# Nanobody side chains against an Amycolatopsis winged helix-turn-helix regulator

The site on this winged helix-turn-helix transcriptional regulator from Amycolatopsis mixes aromatic and aliphatic side chains with charged residues and glycine-containing loops. A binder has to cover the nonpolar surface while still offering partners to the polar groups it buries. All structures and outcomes here are computed predictions, with nothing measured.

Target sequence: MTNKPDDLLGYVYEWLADQLTERIKSGDLPPMAPLPAERNLAAAYGVSLGTARHATRVLRKRGLVITVRSKGTYVAPQEPDQQ

Starting nanobody (VHH): QVQLVESGGGLVQAGDSLRLSCAASGRIPKYSIMGWFRQALGKEREFVAVISWSGGITYYTDSVKGRFTISRDNAKNTVYLQMNSLKPEDTAVYYCARADRFKDDRINSQGNYDYWGQGTQVTVSS

Predicted complex (target, then binder):
């Protein structure tokens, strides 16, 4: 569980990124699964399109998703030797 | 329509524990957020804690971290706030709230919460 300053915990895009991170780490969104289109992600979580895009950028910075040109965004491959 | 009903408030001594409950009626949308706010006499209402629909992501205001625990039981449509090591500074009316859509980009912004309970009084004497 990540401990963050209150200022950082205040943003909805970070909250959304944390929720998606949890789903990826738990296997609810398995490796190589497609992430929903940003419009659909925004609708599902009740956030703006810009917030969904920002959350996706956070996931990419965390190394949890990859963007495949002309295909979309996918959960990153899991390394074989990871615990 | 959704109604939120808080219970579990009361008068306790510093150091005591209390558990607040918030029962929701009606359907709770997937991915909705439940939270607790509090308002002390003469002060603005402040954020206390929030929990994701799954229960896996929680945020707390700094003054309650390590003492308060938010949890939820989706089968019972109920959210809890376990309050340990209570201090006189925790004296307030505690409100349960639900957010389904985010109008403000801050998770703790009251404007994001469209459903509120009536409040339950917690009083901590020294």
């Amino acid at each position: 569980m990540t401990n963050k300053p209150d200022d950082l915990l205040g943003y909805v895009y970070e909250w959304l990124a944390d929720q998606l991170t949890e789903r990826i780490k738990s296997g609810d969104l398995p490796p190589m699964a497609p992430l929903p289109a940003e419009r659909n992600l925004a609708a599902a979580y009740g956030v703006s399109l810009g917030t969904a895009r920002h959350a996706t950028r956070v996931l990419r910075k965390r190394g949890l998703v990859i963007t495949v040109r002309s295909k979309g965004t996918y959960v990153a491959p899991q390394e074989p030797d990871q615990q | 329509q959704v109604q939120l009903v808080e219970s579990g408030g009361g008068l306790v001594q510093a150091g005591d524990s209390l558990r607040l409950s918030c029962a929701a009626s009606g359907r709770i949308p997937k991915y909705s957020i439940m939270g607790w706010f509090r308002q002390a006499l003469g002060k603005e209402r402040e954020f206390v804690a929030v929990i994701s629909w799954s229960g896996g992501i929680t945020y707390y205001t700094d003054s309650v971290k390590g003492r308060f625990t938010i949890s939820r039981d989706n089968a019972k449509n109920t959210v809890y706030l376990q309050m340990n090591s209570l201090k006189p500074e925790d004296t307030a009316v505690y409100y349960c709230a639900r957010a389904d859509r985010f109008k403000d980009d801050r998770i703790n912004s009251q404007g994001n919460y469209d459903y509120w309970g009536q409040g339950t009084q917690v009083t901590v004497s020294s």

Numbering is sequential along each chain, with no antibody scheme applied. In the starting model, the nanobody's CDR1 and CDR2 mainly meet helical target residues, including W15, Q19 and Y45, while CDR3 runs along target G10 to V12. Every swap is in the nanobody, and each variant is built on and compared with the incumbent, the best design so far.

## 1. Y59V and D105N

The predicted effect of Y59V with D105N is strongly negative. In the incumbent, Y59 in CDR2 lies against target L9 and W15, and D105 in CDR3 forms a backbone hydrogen bond with target V12. The variant has no reliable placement. Valine may be too short to replace the ring, but either swap could be responsible.

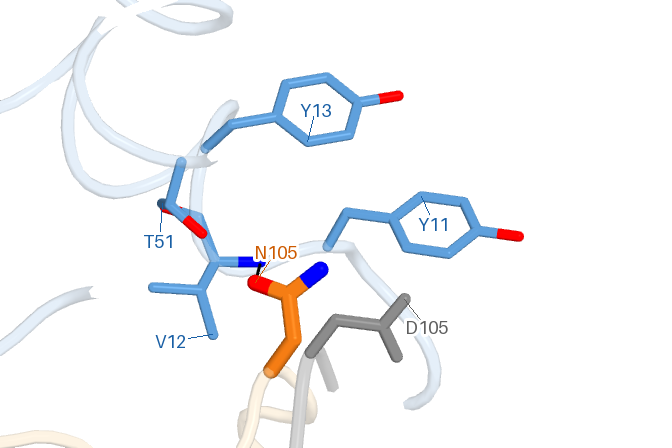
D105N near target Y11, V12, Y13 and T51, with the old side chain gray, the new one orange and target residues blue. In every panel, a dashed line is a polar contact in that particular model; some don't hold up in repeat predictions, and the text doesn't count them.

## 2. W53S and S54T

Swapping W53S and S54T in CDR2 gives a poorer predicted binder. Position 53 only grazes target Q19, whether tryptophan or serine. S54 hydrogen-bonds to target E22, whereas T54 makes no lasting contact. Threonine keeps a hydroxyl, so its added methyl or the smaller neighbor may alter the loop's geometry.

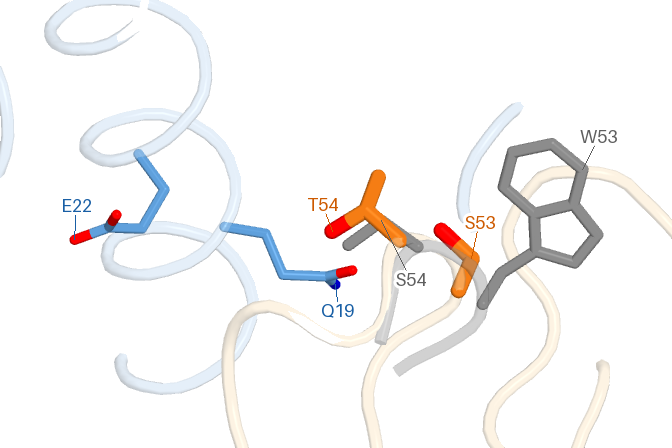
W53S and S54T beside target Q19 and E22.

## 3. F102W and D105E

F102W with D105E is predicted to destabilize the complex severely. F102 in CDR3 nestles among target V12, W15 and V47, and its backbone bonds to target G46. No trustworthy pose emerges for the variant. The larger indole may crowd this patch, or glutamate may disturb the backbone pairing with V12.

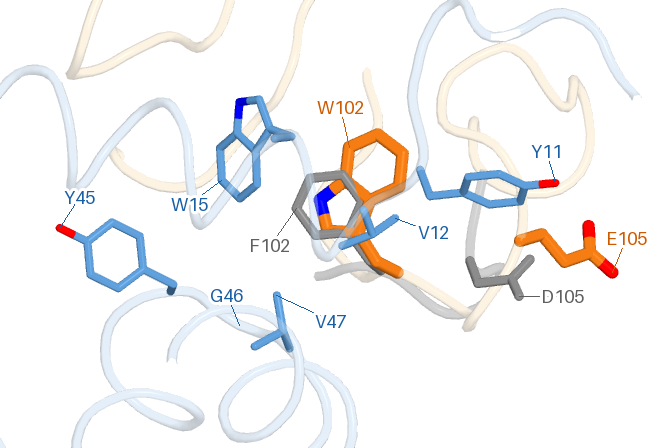
F102W and D105E with target V12, W15, G46, V47 and their neighbors.

## 4. I33F and S52D

The pair I33F and S52D is inferior by the score. I33 in CDR1 rests on target W15, and S52 in CDR2 touches target Q19. The variant's position is uncertain, so extra bulk beside the tryptophan and a partly buried carboxylate are only possible explanations.

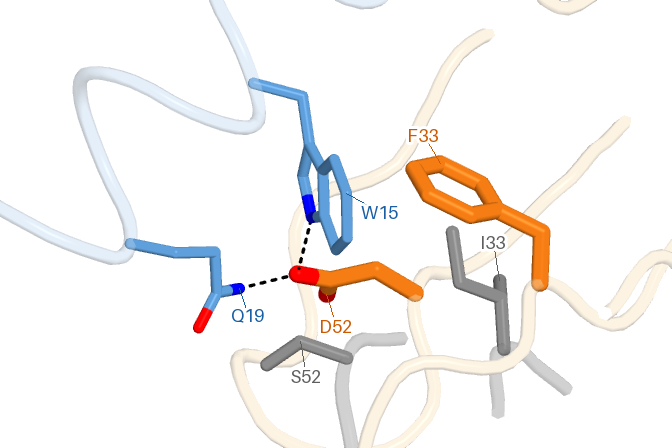
I33F and S52D near target W15 and Q19.

## 5. R106I and I107S

Together, R106I and I107S in CDR3 are expected to hurt badly. R106 lies along target Y11 and hydrogen-bonds to it. I107 contacts target G10 and W15 and pairs its backbone with G10. The variant cannot be placed with confidence, perhaps because serine gives up nonpolar cover while isoleucine lacks arginine's reach.

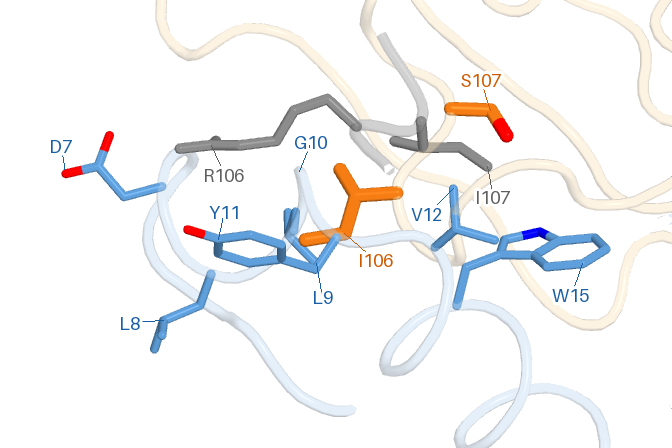
R106I and I107S, laid onto the earlier design's pose, with target D7 through V12 and W15.

## 6. R101Y and F102I

R101Y with F102I makes a much poorer predicted binder. R101 in CDR3 only brushes target G46, while F102 fills the patch at target V12, W15 and V47. The model finds no dependable arrangement. Branched isoleucine may substitute poorly for a flat ring, though the new tyrosine could also contribute.

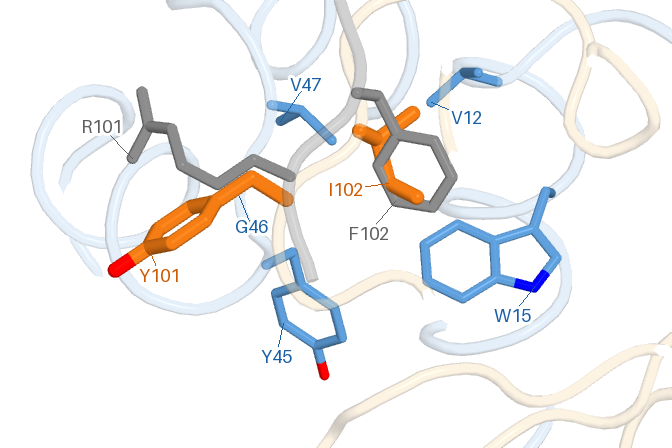
R101Y and F102I, laid onto the earlier design's pose, near target V12, W15 and Y45 through V47.

## 7. F102H and D104Y

For F102H and D104Y, the predicted effect is sharply negative. D104 in CDR3 has only marginal contact with target V12, and the variant's binding mode is unresolved. Histidine keeps a ring at 102, but a smaller, more polar one that plausibly suits the nonpolar patch less well.

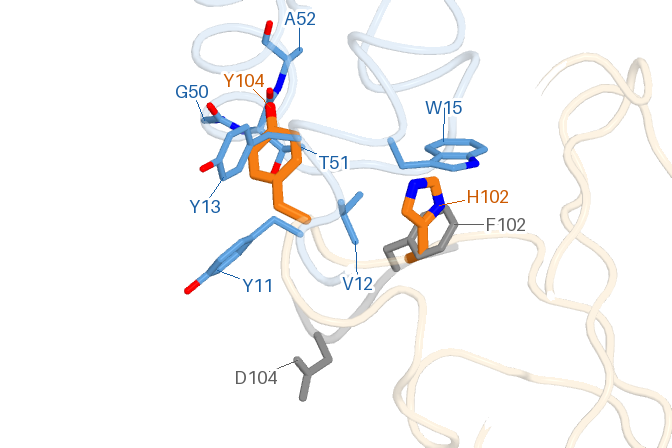
F102H and D104Y, laid onto the earlier design's pose, with target residues including Y11, V12, W15 and T51.

## 8. D105S and R106K

D105S combined with R106K is predicted to destabilize the complex. Lysine keeps the charge but lacks the flat guanidinium group that can lie against target Y11. Serine could in principle keep the backbone bond to target V12. Without a credible pose, the contacts do not settle the cause.

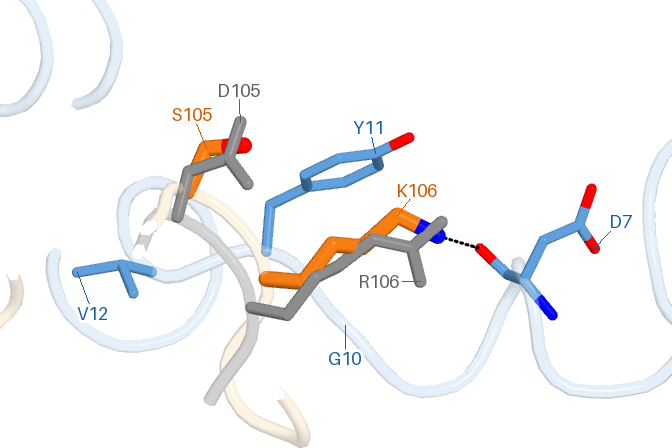
D105S and R106K beside target D7, G10, Y11 and V12.

## 9. I107L and N108S

The variant with I107L and N108S is superior by the score. L107 keeps the backbone bond to target G10 and the contacts with G10 and W15, and also reaches target V12. N108 only skimmed G10, and S108 has no steady partner in this model. Nanobody Y59 loses touch with W15.

Leucine branches farther from the backbone, which may fit this surface better, although the swaps are not tested apart. Both carry forward into the new incumbent.

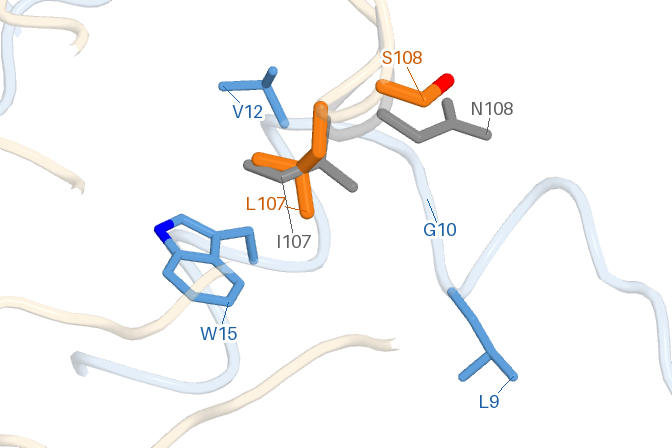
I107L and N108S with target L9, G10, V12 and W15.

## 10. S52P and R106F

S52P with R106F is predicted to stabilize the complex. In the incumbent, R106 leans on target Y11 alone, whereas F106 spreads across target L8, L9 and Y11. S52 touches target W15 and Q19, and P52 keeps only W15. Both new side chains are nonpolar, which probably suits these partners.

The pose also shifts. Nanobody Y31 leaves target A44, gaining contact with W15 and a hydrogen bond to Y45, and framework F47 meets target L9. Nanobody V50 loses target W15, and S54 loses its bond to target E22. The gain cannot be assigned to one swap, and both join the incumbent.

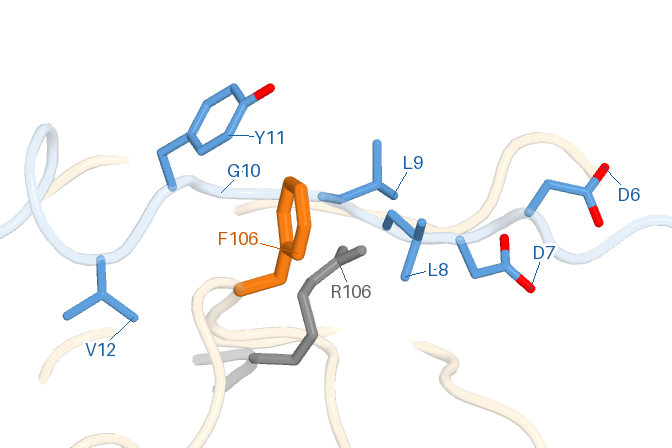
R106F beside target D6 through V12.

## 11. Y31F and Y59F

Removing both hydroxyls through Y31F and Y59F is expected to hurt. F31 in CDR1 still touches target Y45 but loses the hydrogen bond to it, along with the W15 contact. F59 keeps target G10 and loses L9. The hydroxyl at 31 may help position its ring.

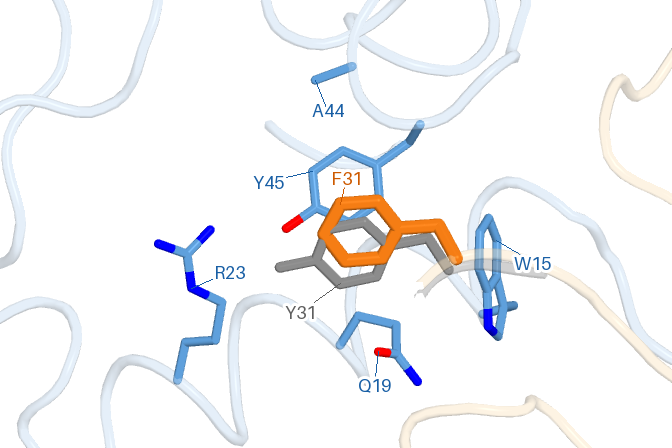
Y31F among target W15, Q19, R23, A44 and Y45.

## 12. F102Q and L107F

F102Q with L107F is far inferior by the score. Both original side chains cover target V12 and W15, and the backbone of L107 now pairs with target L9 as well as G10. The variant has no well-defined pose. Glutamine brings polarity to a nonpolar patch, and phenylalanine may be too bulky at 107.

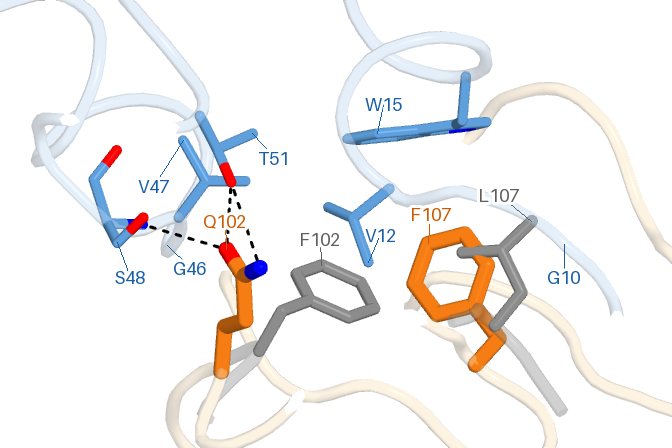
F102Q and L107F with target residues including G10, V12, W15, G46 and V47.

## 13. Y31I and D100I

The predicted effect of Y31I and D100I is heavily negative. I31 merely grazes target A44, giving up the tyrosine's contacts with W15 and Y45 and its hydrogen bond. In CDR3, D100 lightly touches target Y45 and G46, and I100 only G46. Losing both ring and hydroxyl at 31 is a likely contributor.

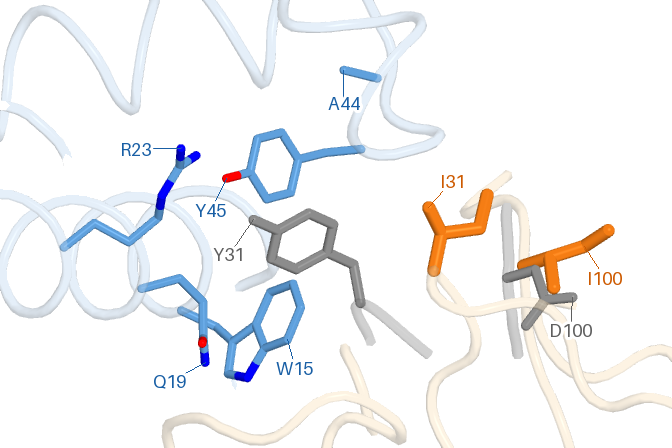
Y31I and D100I near target W15, Q19, R23, A44 and Y45.

## 14. Y59D and D104N

Y59D with D104N yields a far poorer predicted binder. Y59 covers target L9 and G10, while D104 stays at the fringe of target V12. The variant cannot be reliably positioned. A short, charged side chain facing leucine is the more obvious suspect, though it is not isolated.

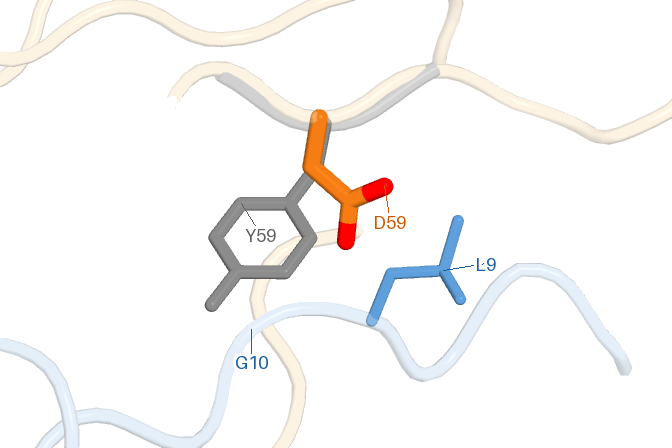
Y59D, laid onto the earlier design's pose, beside target L9 and G10.

## 15. Y59R and S108D

Y59R and S108D together are expected to hurt greatly. In the incumbent's shifted pose, S108 touches target L9, pairs backbones with it, and hydrogen-bonds to the backbone of target D7 and L9. No convincing pose forms for the variant. Aspartate cannot replace a hydroxyl donor and may repel D7, while arginine puts charge near L9.

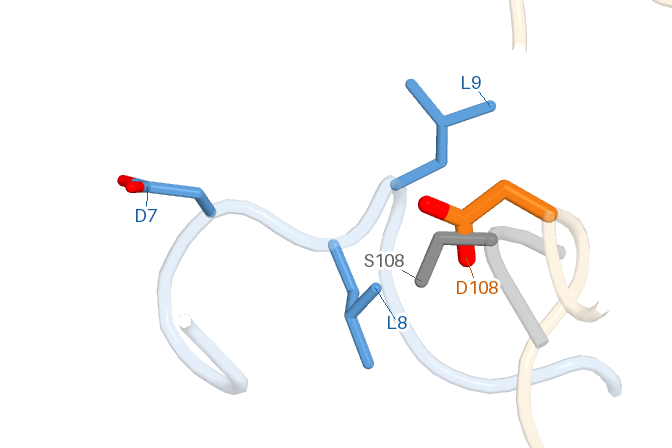
S108D next to target D7, L8 and L9.

## 16. F106R and S108T

F106R with S108T is predicted to destabilize the complex markedly. R106 contacts target Y11 and hydrogen-bonds to it and to the D7 backbone, but leaves L8 and L9. T108 touches target L9 without any of serine's hydrogen bonds. Nanobody L107 loses its backbone bond to L9 and Y59 loses target G10, while D105 gains contact with target Y11. The new polar contacts apparently cannot make up for the looser fit around L9.

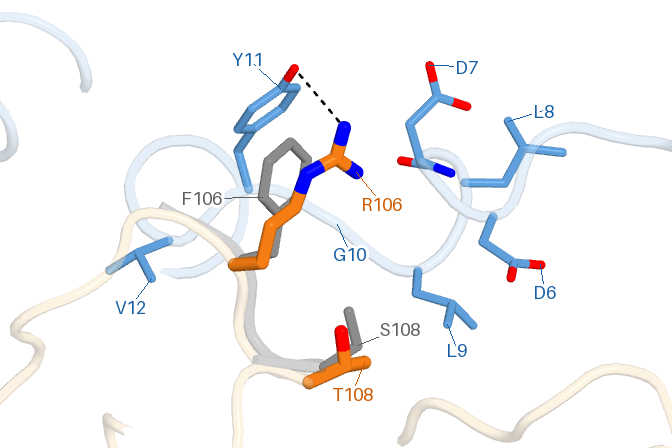
F106R and S108T along target D6 through V12.

## The best design

The best design is variant 10, carrying S52P, R106F, I107L and N108S. It is a far better predicted binder than the start, with a moderately confident modeled interface.

Final sequence: QVQLVESGGGLVQAGDSLRLSCAASGRIPKYSIMGWFRQALGKEREFVAVIPWSGGITYYTDSVKGRFTISRDNAKNTVYLQMNSLKPEDTAVYYCARADRFKDDFLSSQGNYDYWGQGTQVTVSS

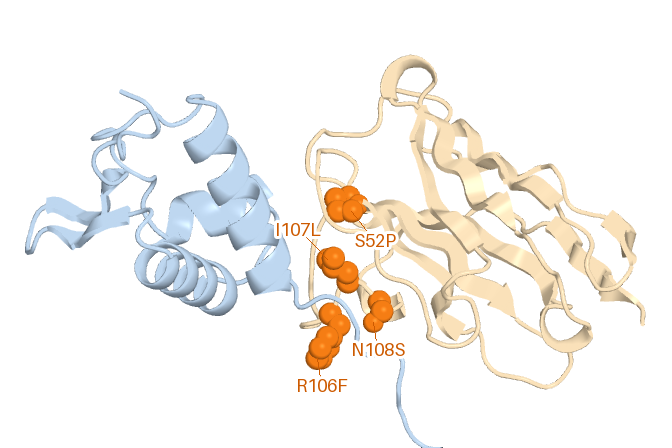
The whole final complex, with the target pale blue, the binder pale orange and side chains that differ from the start as orange spheres.

## What this target wants

The predictions favor nonpolar cover around target W15, supplied by nanobody Y31, I33, P52, F102 and L107. At 102 they favor phenylalanine, since every variant with a larger, branched or polar replacement fares much worse. At 31 they favor tyrosine, whose ring and hydroxyl both engage target Y45.

Along the target's loop, the models favor an aromatic side chain at 106 over L8, L9 and Y11, tyrosine at 59 over L9 and G10, leucine at 107 and a small hydroxyl at 108. Backbone hydrogen bonds from nanobody 102, 105, 107 and 108 hold CDR3 against target G46, V12, G10 and L9.

The predictions disfavor short or charged residues at 59, a polar or bulkier residue at 107, and acid or branching at 108. Nanobody E46 also remains close to target D7, a possible repulsion that no variant tests. Because every swap comes paired with another, these single-position preferences are inferences.